User: The target is a HigA2-like helix-turn-helix domain-containing protein from Pseudomonadota, and the binder is an antibody Fv.

Target: MKNTKSVHITPVGGNVFLDLGFEPKEAALLKANSDRIISEKLAIKDSLMTELSVWIDTKKLKQAEAAEILGVTRPRVSDVINKKAFKFTIDALVDMLARTGKHVHLSVH

Starting antibody: VH: QVQLVQSGAELKKPGASVKLSCKASGYTFTDYDISWVKQATGQGLEWIGEIFLEEDGSYYNEKFKGRATLTADKSTSTAYMELRSLRSEDSAVYFCAREGDTGTLGIWGTGTTVTVSS VL: DIQMTQSPSSLSASVGDRVTITCKASDHINNDLAWYQQKPGQAPRLLISGASSLQTGVPSRFSGSGTGKDYTLTISSLQPEDFATYYCQQDRTPQVTFGGGTKVEIK

Here is the predicted structure of the unmutated complex.
Amino acid sequence: MKNTKSVHITPVGGNVFLDLGFEPKEAALLKANSDRIISEKLAIKDSLMTELSVWIDTKKLKQAEAAEILGVTRPRVSDVINKKAFKFTIDALVDMLARTGKHVHLSVH
Amino acid sequence: QVQLVQSGAELKKPGASVKLSCKASGYTFTDYDISWVKQATGQGLEWIGEIFLEEDGSYYNEKFKGRATLTADKSTSTAYMELRSLRSEDSAVYFCAREGDTGTLGIWGTGTTVTVSS
Amino acid sequence: DIQMTQSPSSLSASVGDRVTITCKASDHINNDLAWYQQKPGQAPRLLISGASSLQTGVPSRFSGSGTGKDYTLTISSLQPEDFATYYCQQDRTPQVTFGGGTKVEIK
């Protein structure tokens, strides 16, 4: 099973690195870095979905019309509008944006 | 018409496995995700998981992770749910459901009854 | 996980009564709330998606409302075919959860 695993959510306030036996200071740093990576991925998806939603609004598209242009089904357009990031990969959202005529550029600092 | 035809009733012993099928027709199978839902007799609905058919992925309810496996055969338009290490509390009706146009469970199969008894 | 607390767990009502069922989420679900009807021996039927959007073929006496954590299903004038169990469901998160159900019975 290497498709999408179920989302594992560490209990609120928990640190999986402590459970794996890392010393407390190192476990805190590892958790902070892991949380940052997750947050950055979600922020990217949110930005991409926001651009798609703005495009849908600006063009005054119904969801069925948007789905046809974006090359997806109607539920996926609804998921974009409702910002359900877990339904998409970054790759899929970039593909959808390309179909709007927008160009996606990535900056890393 | 969109239909989800589920496999027939199963009688199993504790510790066995069961693999339930859900054959879809009337639409393009890979266009919509399929969820599985458990309902024990006289009880509420409990989501087991969802399989994504376009991008190949799945999400599981944590209670079933490790025992449930969702798969699909795109050539036969059939989704499957396997439940391993059966216990008496796994006795229930199991529904498959296809997402609707807004991503809720818009179309349901008729359910498959699984009975686990010693 | 987001817990869905549905109330009441059961109620008795007469044909023509106005029935209100509530569903409270443990966290904000931004209207990602569905209502289902289930009769004994049958699969659930989707009534309402997006908290308030009535599905095709569902009678207009059904309505949904609410925001944030607090949602309501209303049946404005109960009919004989409306005696059933009703469930709410959230899908704001990947961990989909249902309310415990409300059984609507003949008084």

Where is the site?

Advisor: It spans helices and loops, mainly from target G71 to A92. Numbering runs sequentially along each chain, and antibody residues are labelled heavy or light. Every structure and effect described here comes from computational prediction, not measurement.

User: Heavy D33 forms salt bridges with target R76 and K87, heavy S58 grazes target T4 and K5, and light R92 hydrogen-bonds to the target N82 backbone. Would heavy D33Y and S58K with light R92G outcompete the starting baseline?

Advisor: No, it is predicted to lose badly. No reliable pose emerges, but removing an acid from between basic target residues is a plausible cost.

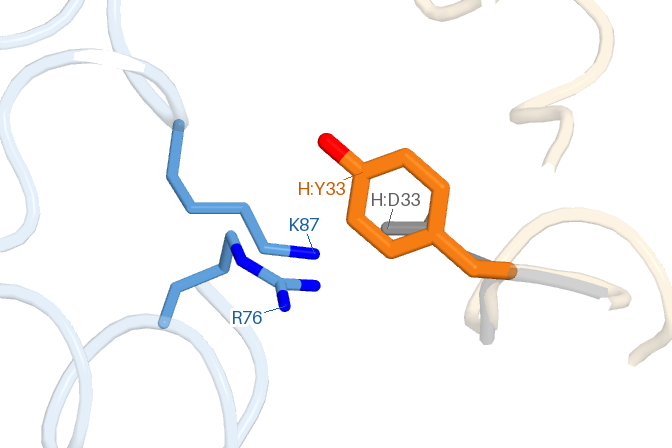
Heavy D33Y is overlaid on the baseline pose near target R76 and K87, with the old side chain gray, the new one orange and target residues blue. These views use one predicted model apiece and draw its polar contacts as dashes; the description keeps to bonds found in a majority of the models.

User: Heavy Y32 and E99 rest against target P75, heavy E99 also pairs with target R76, and light P94 meets target F86. What's the verdict on heavy Y32R and E99D with light P94A?

Advisor: Unfavorable: much weaker predicted binding. The geometry is uncertain, though arginine may be repelled by this basic patch, and the shorter aspartate may not reach target R76.

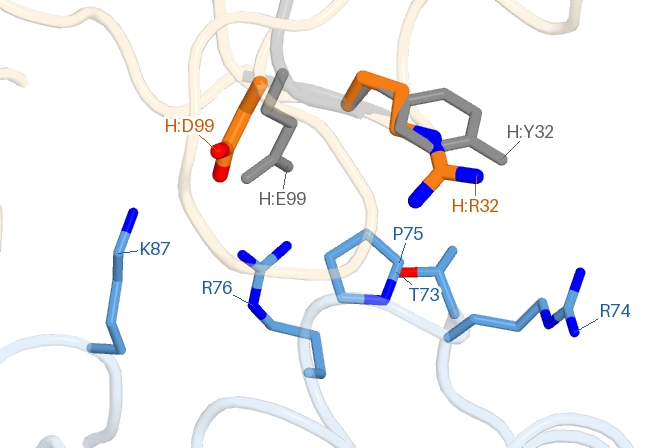
Heavy E99D and Y32R are overlaid on the baseline pose near target R74, P75 and R76.

User: Heavy Y59 contacts target S6, V7 and F86, heavy D101 pairs with target R74, and heavy G103 brushes target P75. Does binding drop with heavy Y59S, D101S and G103K?

Advisor: Yes, predicted binding drops steeply, leaving no dependable pose. Losing an aromatic ring and an acid while adding positive charge could each contribute.

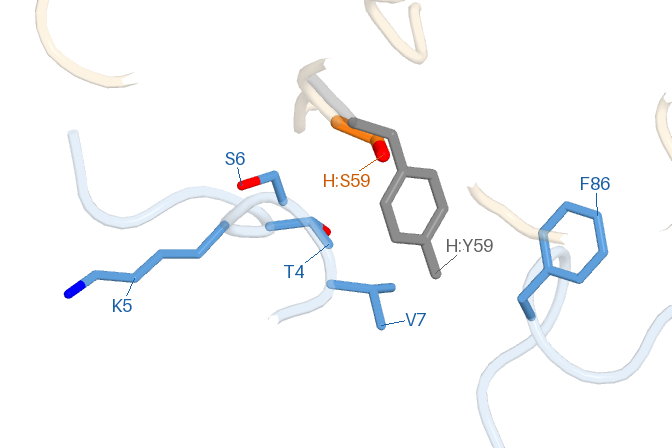
Heavy Y59S is overlaid on the baseline pose near target S6, V7 and F86.

User: Next come heavy D56L and E99W with light D32P. Heavy D56 skims target N3, while heavy E99 and light D32 form salt bridges with target R76 and K84, respectively. I need at least baseline binding. Does this clear that bar?

Advisor: No, it is expected to fall short. Its contacts are unresolved, but it removes acids that probably complement the target's positive charge.

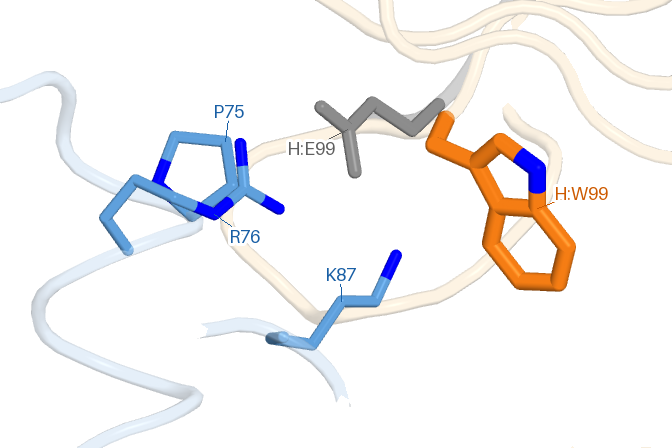
Heavy E99W is overlaid on the baseline pose near target P75, R76 and K87.

User: Heavy G57 lightly touches target N3 and T4. Does heavy G57Q, together with heavy E99D at the bridge to target R76, bind less or more avidly?

Advisor: Far less avidly, by prediction, and without a trustworthy pose. Aspartate keeps the charge, so reach may matter, although the glutamine could also be responsible.

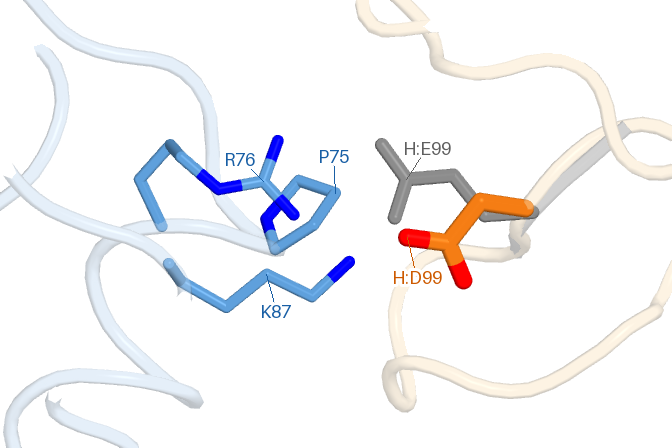
Heavy E99D is overlaid on the baseline pose beside target P75, R76 and K87.

User: Heavy G100 grazes target P75, next to heavy D101's bridge to target R74. Which binds more tightly, heavy G100L with D101N or the baseline?

Advisor: The baseline does, as modelled. The variant adopts a different pose, with heavy L100 skimming target R74 and S78, and heavy N101 against target S78 and N82. Neutralizing the acid may release an anchor.

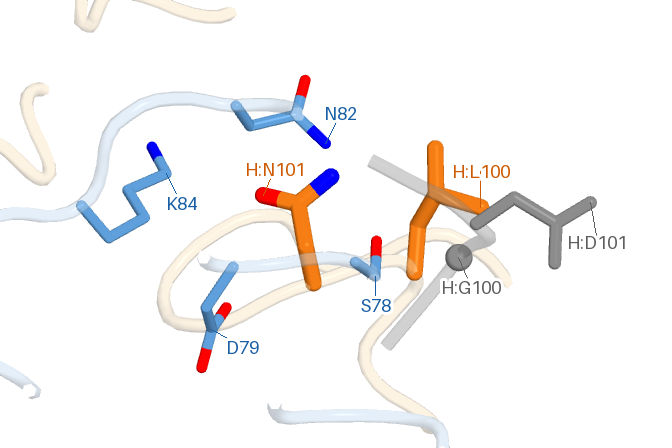
Heavy D101N and G100L appear near target S78, D79 and N82, with the baseline overlaid on the new pose.

User: Heavy Y59 and light P94 both lie against target F86, and heavy G103 brushes target P75. Would heavy Y59R and G103N with light P94L outcompete the baseline?

Advisor: Plausibly not; the predictions are evenly matched. Heavy N103 hydrogen-bonds to target D79, and light L94 contacts target V7, I9 and F86. Heavy R59 still meets target F86, but loses tyrosine's hydrogen bond to that backbone and sits near the like-charged target K87. Light D91 also loses its salt bridge to target K84. Gains and losses may cancel, and the baseline stays.

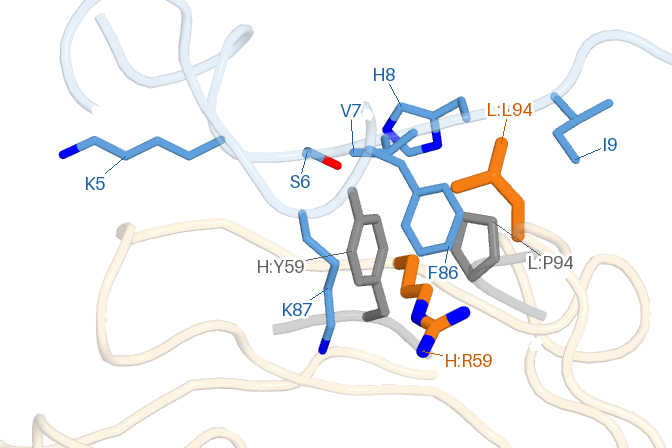
Heavy Y59R and light P94L appear with target V7, I9, F86 and K87.

User: What's the verdict on heavy G57L and D101G with light R92N? The originals respectively graze target N3 and T4, pair with target R74, and bond to the target N82 backbone.

Advisor: Unfavorable: computed binding is far weaker. The placement is unreliable, but losing the acid facing target R74 is again a suspect.

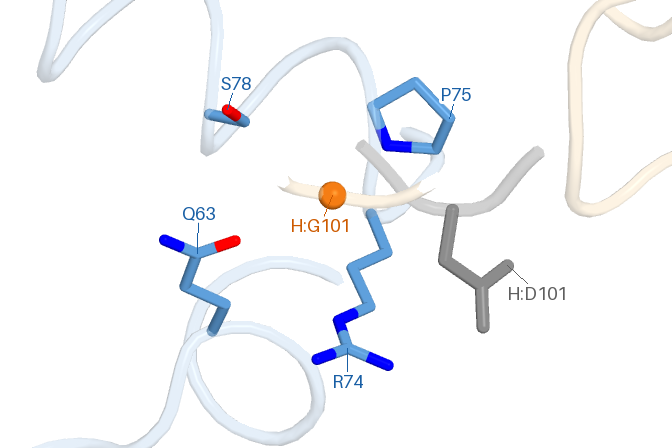
Heavy D101G appears with target Q63, R74, P75 and S78.

User: Heavy E50 forms a salt bridge with target K87, and heavy S58 skims target T4 and K5. Judge heavy E50D with S58D: does binding drop?

Advisor: No, it is predicted to hold steady. Heavy D50 has no lasting contact, and heavy D58 only brushes target K2 and N3. That bridge seems dispensable, perhaps because heavy D33 also pairs with target K87. Neither mutation is kept.

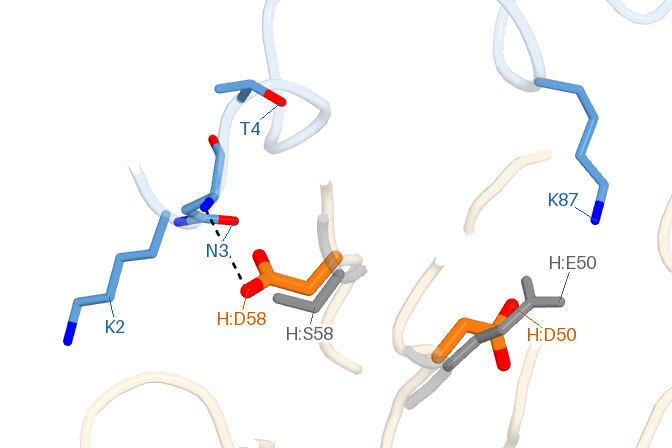
Heavy S58D and E50D appear with target K2, N3, T4 and K87.

User: Heavy D33 bridges to target R76 and K87, while heavy G100 and G103 barely reach target P75. Does heavy D33P with G100F and G103N at least match the baseline?

Advisor: No, predicted binding falls far short, with no settled pose. Proline removes the acid and may distort the loop, though its effect is not isolated.

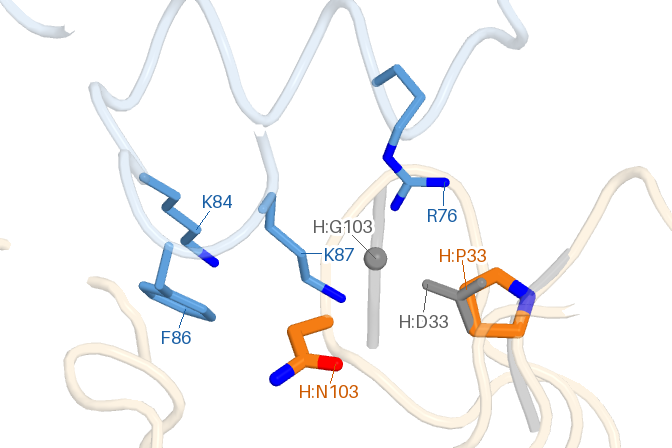
Heavy D33P and G103N are overlaid on the baseline pose near target R76, K84 and K87.

User: Light D32 and D91 both pair with target K84, and heavy G100 grazes target P75. Does heavy G100N with light D32S and D91N bind less or more avidly?

Advisor: Less avidly, as computed. The new residues make only glancing contacts, and the pose shifts, bringing heavy D33 near the like-charged target D79. Target K84 probably needs an acidic partner.

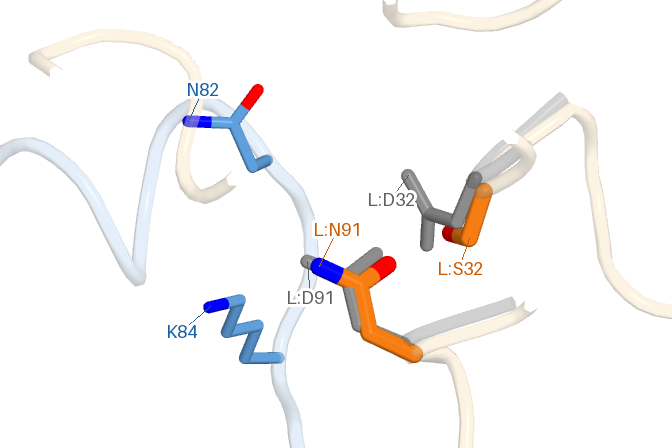
Light D91N and D32S appear near target N82 and K84, with the baseline overlaid on the new pose.

User: Heavy E55 skims target T89 and A92, and heavy G103 brushes target P75. Compare heavy E55F plus G103S with the baseline: which binds more tightly?

Advisor: The variant is predicted to, and becomes the baseline. In a shifted pose, heavy F55 nestles against target R76, F88 and A92, heavy S103 hydrogen-bonds to target R76 and D79, and heavy Y59 reaches target I9. Burying the ring and adding a hydroxyl may both help.

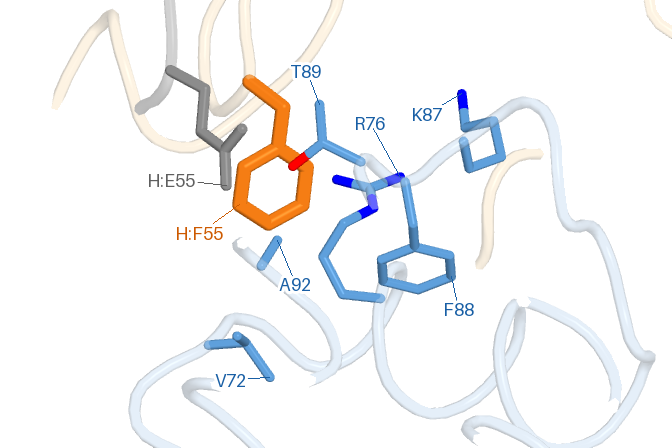
Heavy E55F appears with target R76, F88, T89 and A92.

User: Now heavy F52 leans on target K87, heavy G57 has no stable contact, and light P94 meets target F86. Would heavy F52I and G57M with light P94E outcompete this baseline?

Advisor: Yes, the prediction suggests so, and all three carry forward. Heavy I52 and light E94 keep those partners, while heavy M57 lies along target K87, F88 and T89. Methionine's flexible, nonpolar chain may add enough to outweigh packing lost between heavy Y59 and target I9, and between heavy D101 and target R74.

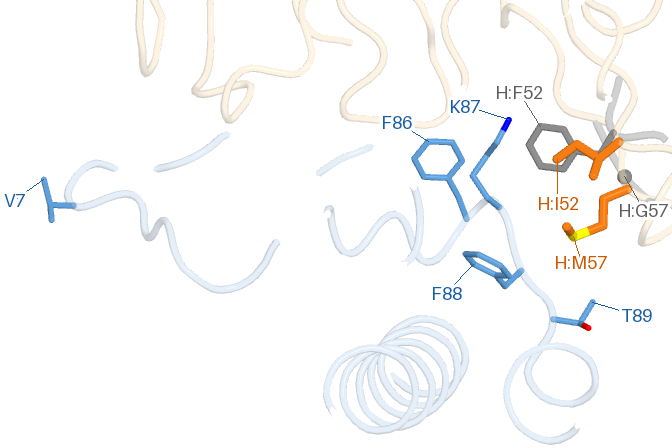
Heavy G57M and F52I appear with target K87, F88 and T89.

User: Heavy E99 still touches target P75 and pairs with target R76, while light E94 rests on target F86. What's the verdict on heavy E99Y with light E94V?

Advisor: Unfavorable: weaker modelled binding. Light V94 retains target F86, but heavy Y99 merely grazes target K87. Heavy E54 gains hydrogen bonds to target T73, while heavy D33 approaches the acidic target D79. The lost salt bridge is the likeliest cause.

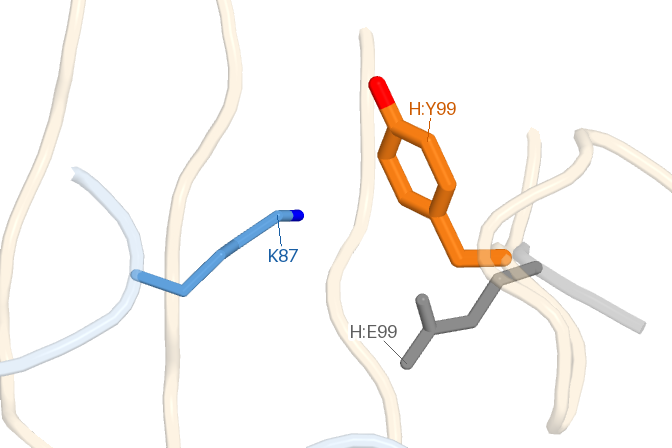
Heavy E99Y appears near target K87, with the baseline overlaid on the new pose.

User: Heavy T102 lightly touches target P75 and S78, while heavy S58 and L105 lack steady contacts. Does binding drop with heavy S58I, T102D and L105I?

Advisor: No, predicted binding climbs, making this the baseline. Heavy D102 makes a backbone hydrogen bond with target S78, and heavy D31 and E54 gain hydrogen bonds to target T73 as heavy Y32 leaves it. The added acid may suit the basic surroundings. Neither isoleucine engages the target, so contacts cannot explain any part they play.

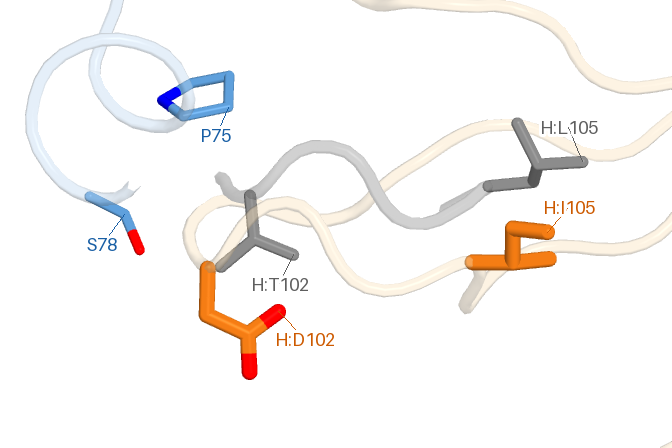
Heavy T102D and L105I appear with target P75 and S78.

User: Light T93 brushes target F86, and light E94 sits against it. Does light T93S with E94L meet the baseline's bar?

Advisor: Yes, it matches it in predicted binding, but is not adopted. Both contacts persist, suggesting that light position 94 can meet target F86 with quite different side chains.

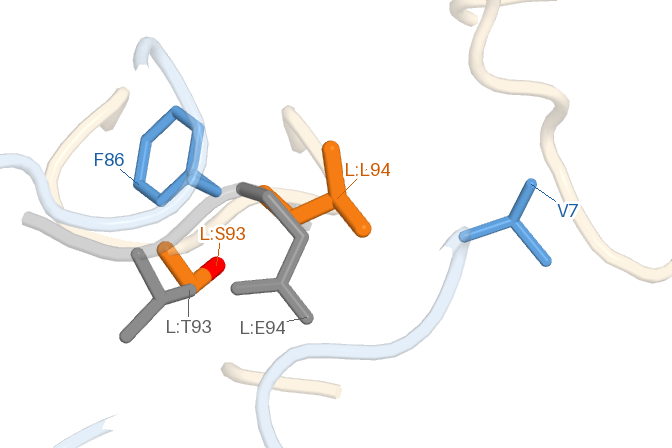
Light E94L and T93S appear with target V7 and F86.

User: Which design is best overall?

Advisor: The one carrying heavy F52I, E55F, G57M, S58I, T102D, G103S and L105I with light P94E. It has a confidently modelled interface and far stronger predicted binding than the start.

Final antibody: VH: QVQLVQSGAELKKPGASVKLSCKASGYTFTDYDISWVKQATGQGLEWIGEIILEFDMIYYNEKFKGRATLTADKSTSTAYMELRSLRSEDSAVYFCAREGDDSTIGIWGTGTTVTVSS VL: DIQMTQSPSSLSASVGDRVTITCKASDHINNDLAWYQQKPGQAPRLLISGASSLQTGVPSRFSGSGTGKDYTLTISSLQPEDFATYYCQQDRTEQVTFGGGTKVEIK

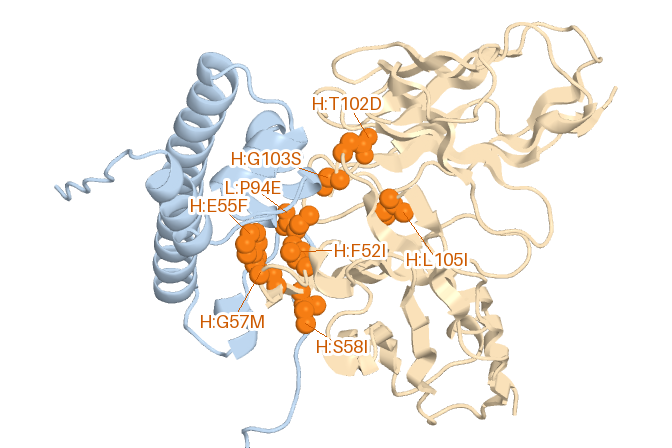
The final complex shows the target in pale blue and the antibody in pale orange, with mutated side chains as orange spheres.

User: What does this target want from a binder?

Advisor: The predictions favor acids facing its basic residues: heavy D33 and E99 at target R76 and K87, heavy E54 at target R76, heavy D101 at target R74, and light D32 and D91 at target K84.

Around these, they favor hydrophobic side chains at heavy 55 and 57 against target F88, a small hydrogen-bonding residue at heavy 103 for target D79, and possibly aspartate at heavy 102 beside target S78. Heavy 59 and light 94 cover target F86 and appear more tolerant, as does heavy 50.

They disfavor replacing heavy D33, E99 or D101, even with a shorter acid at heavy 99, and stripping target K84 of its acidic partners. Because the mutations come in groups, each single-position preference remains an inference.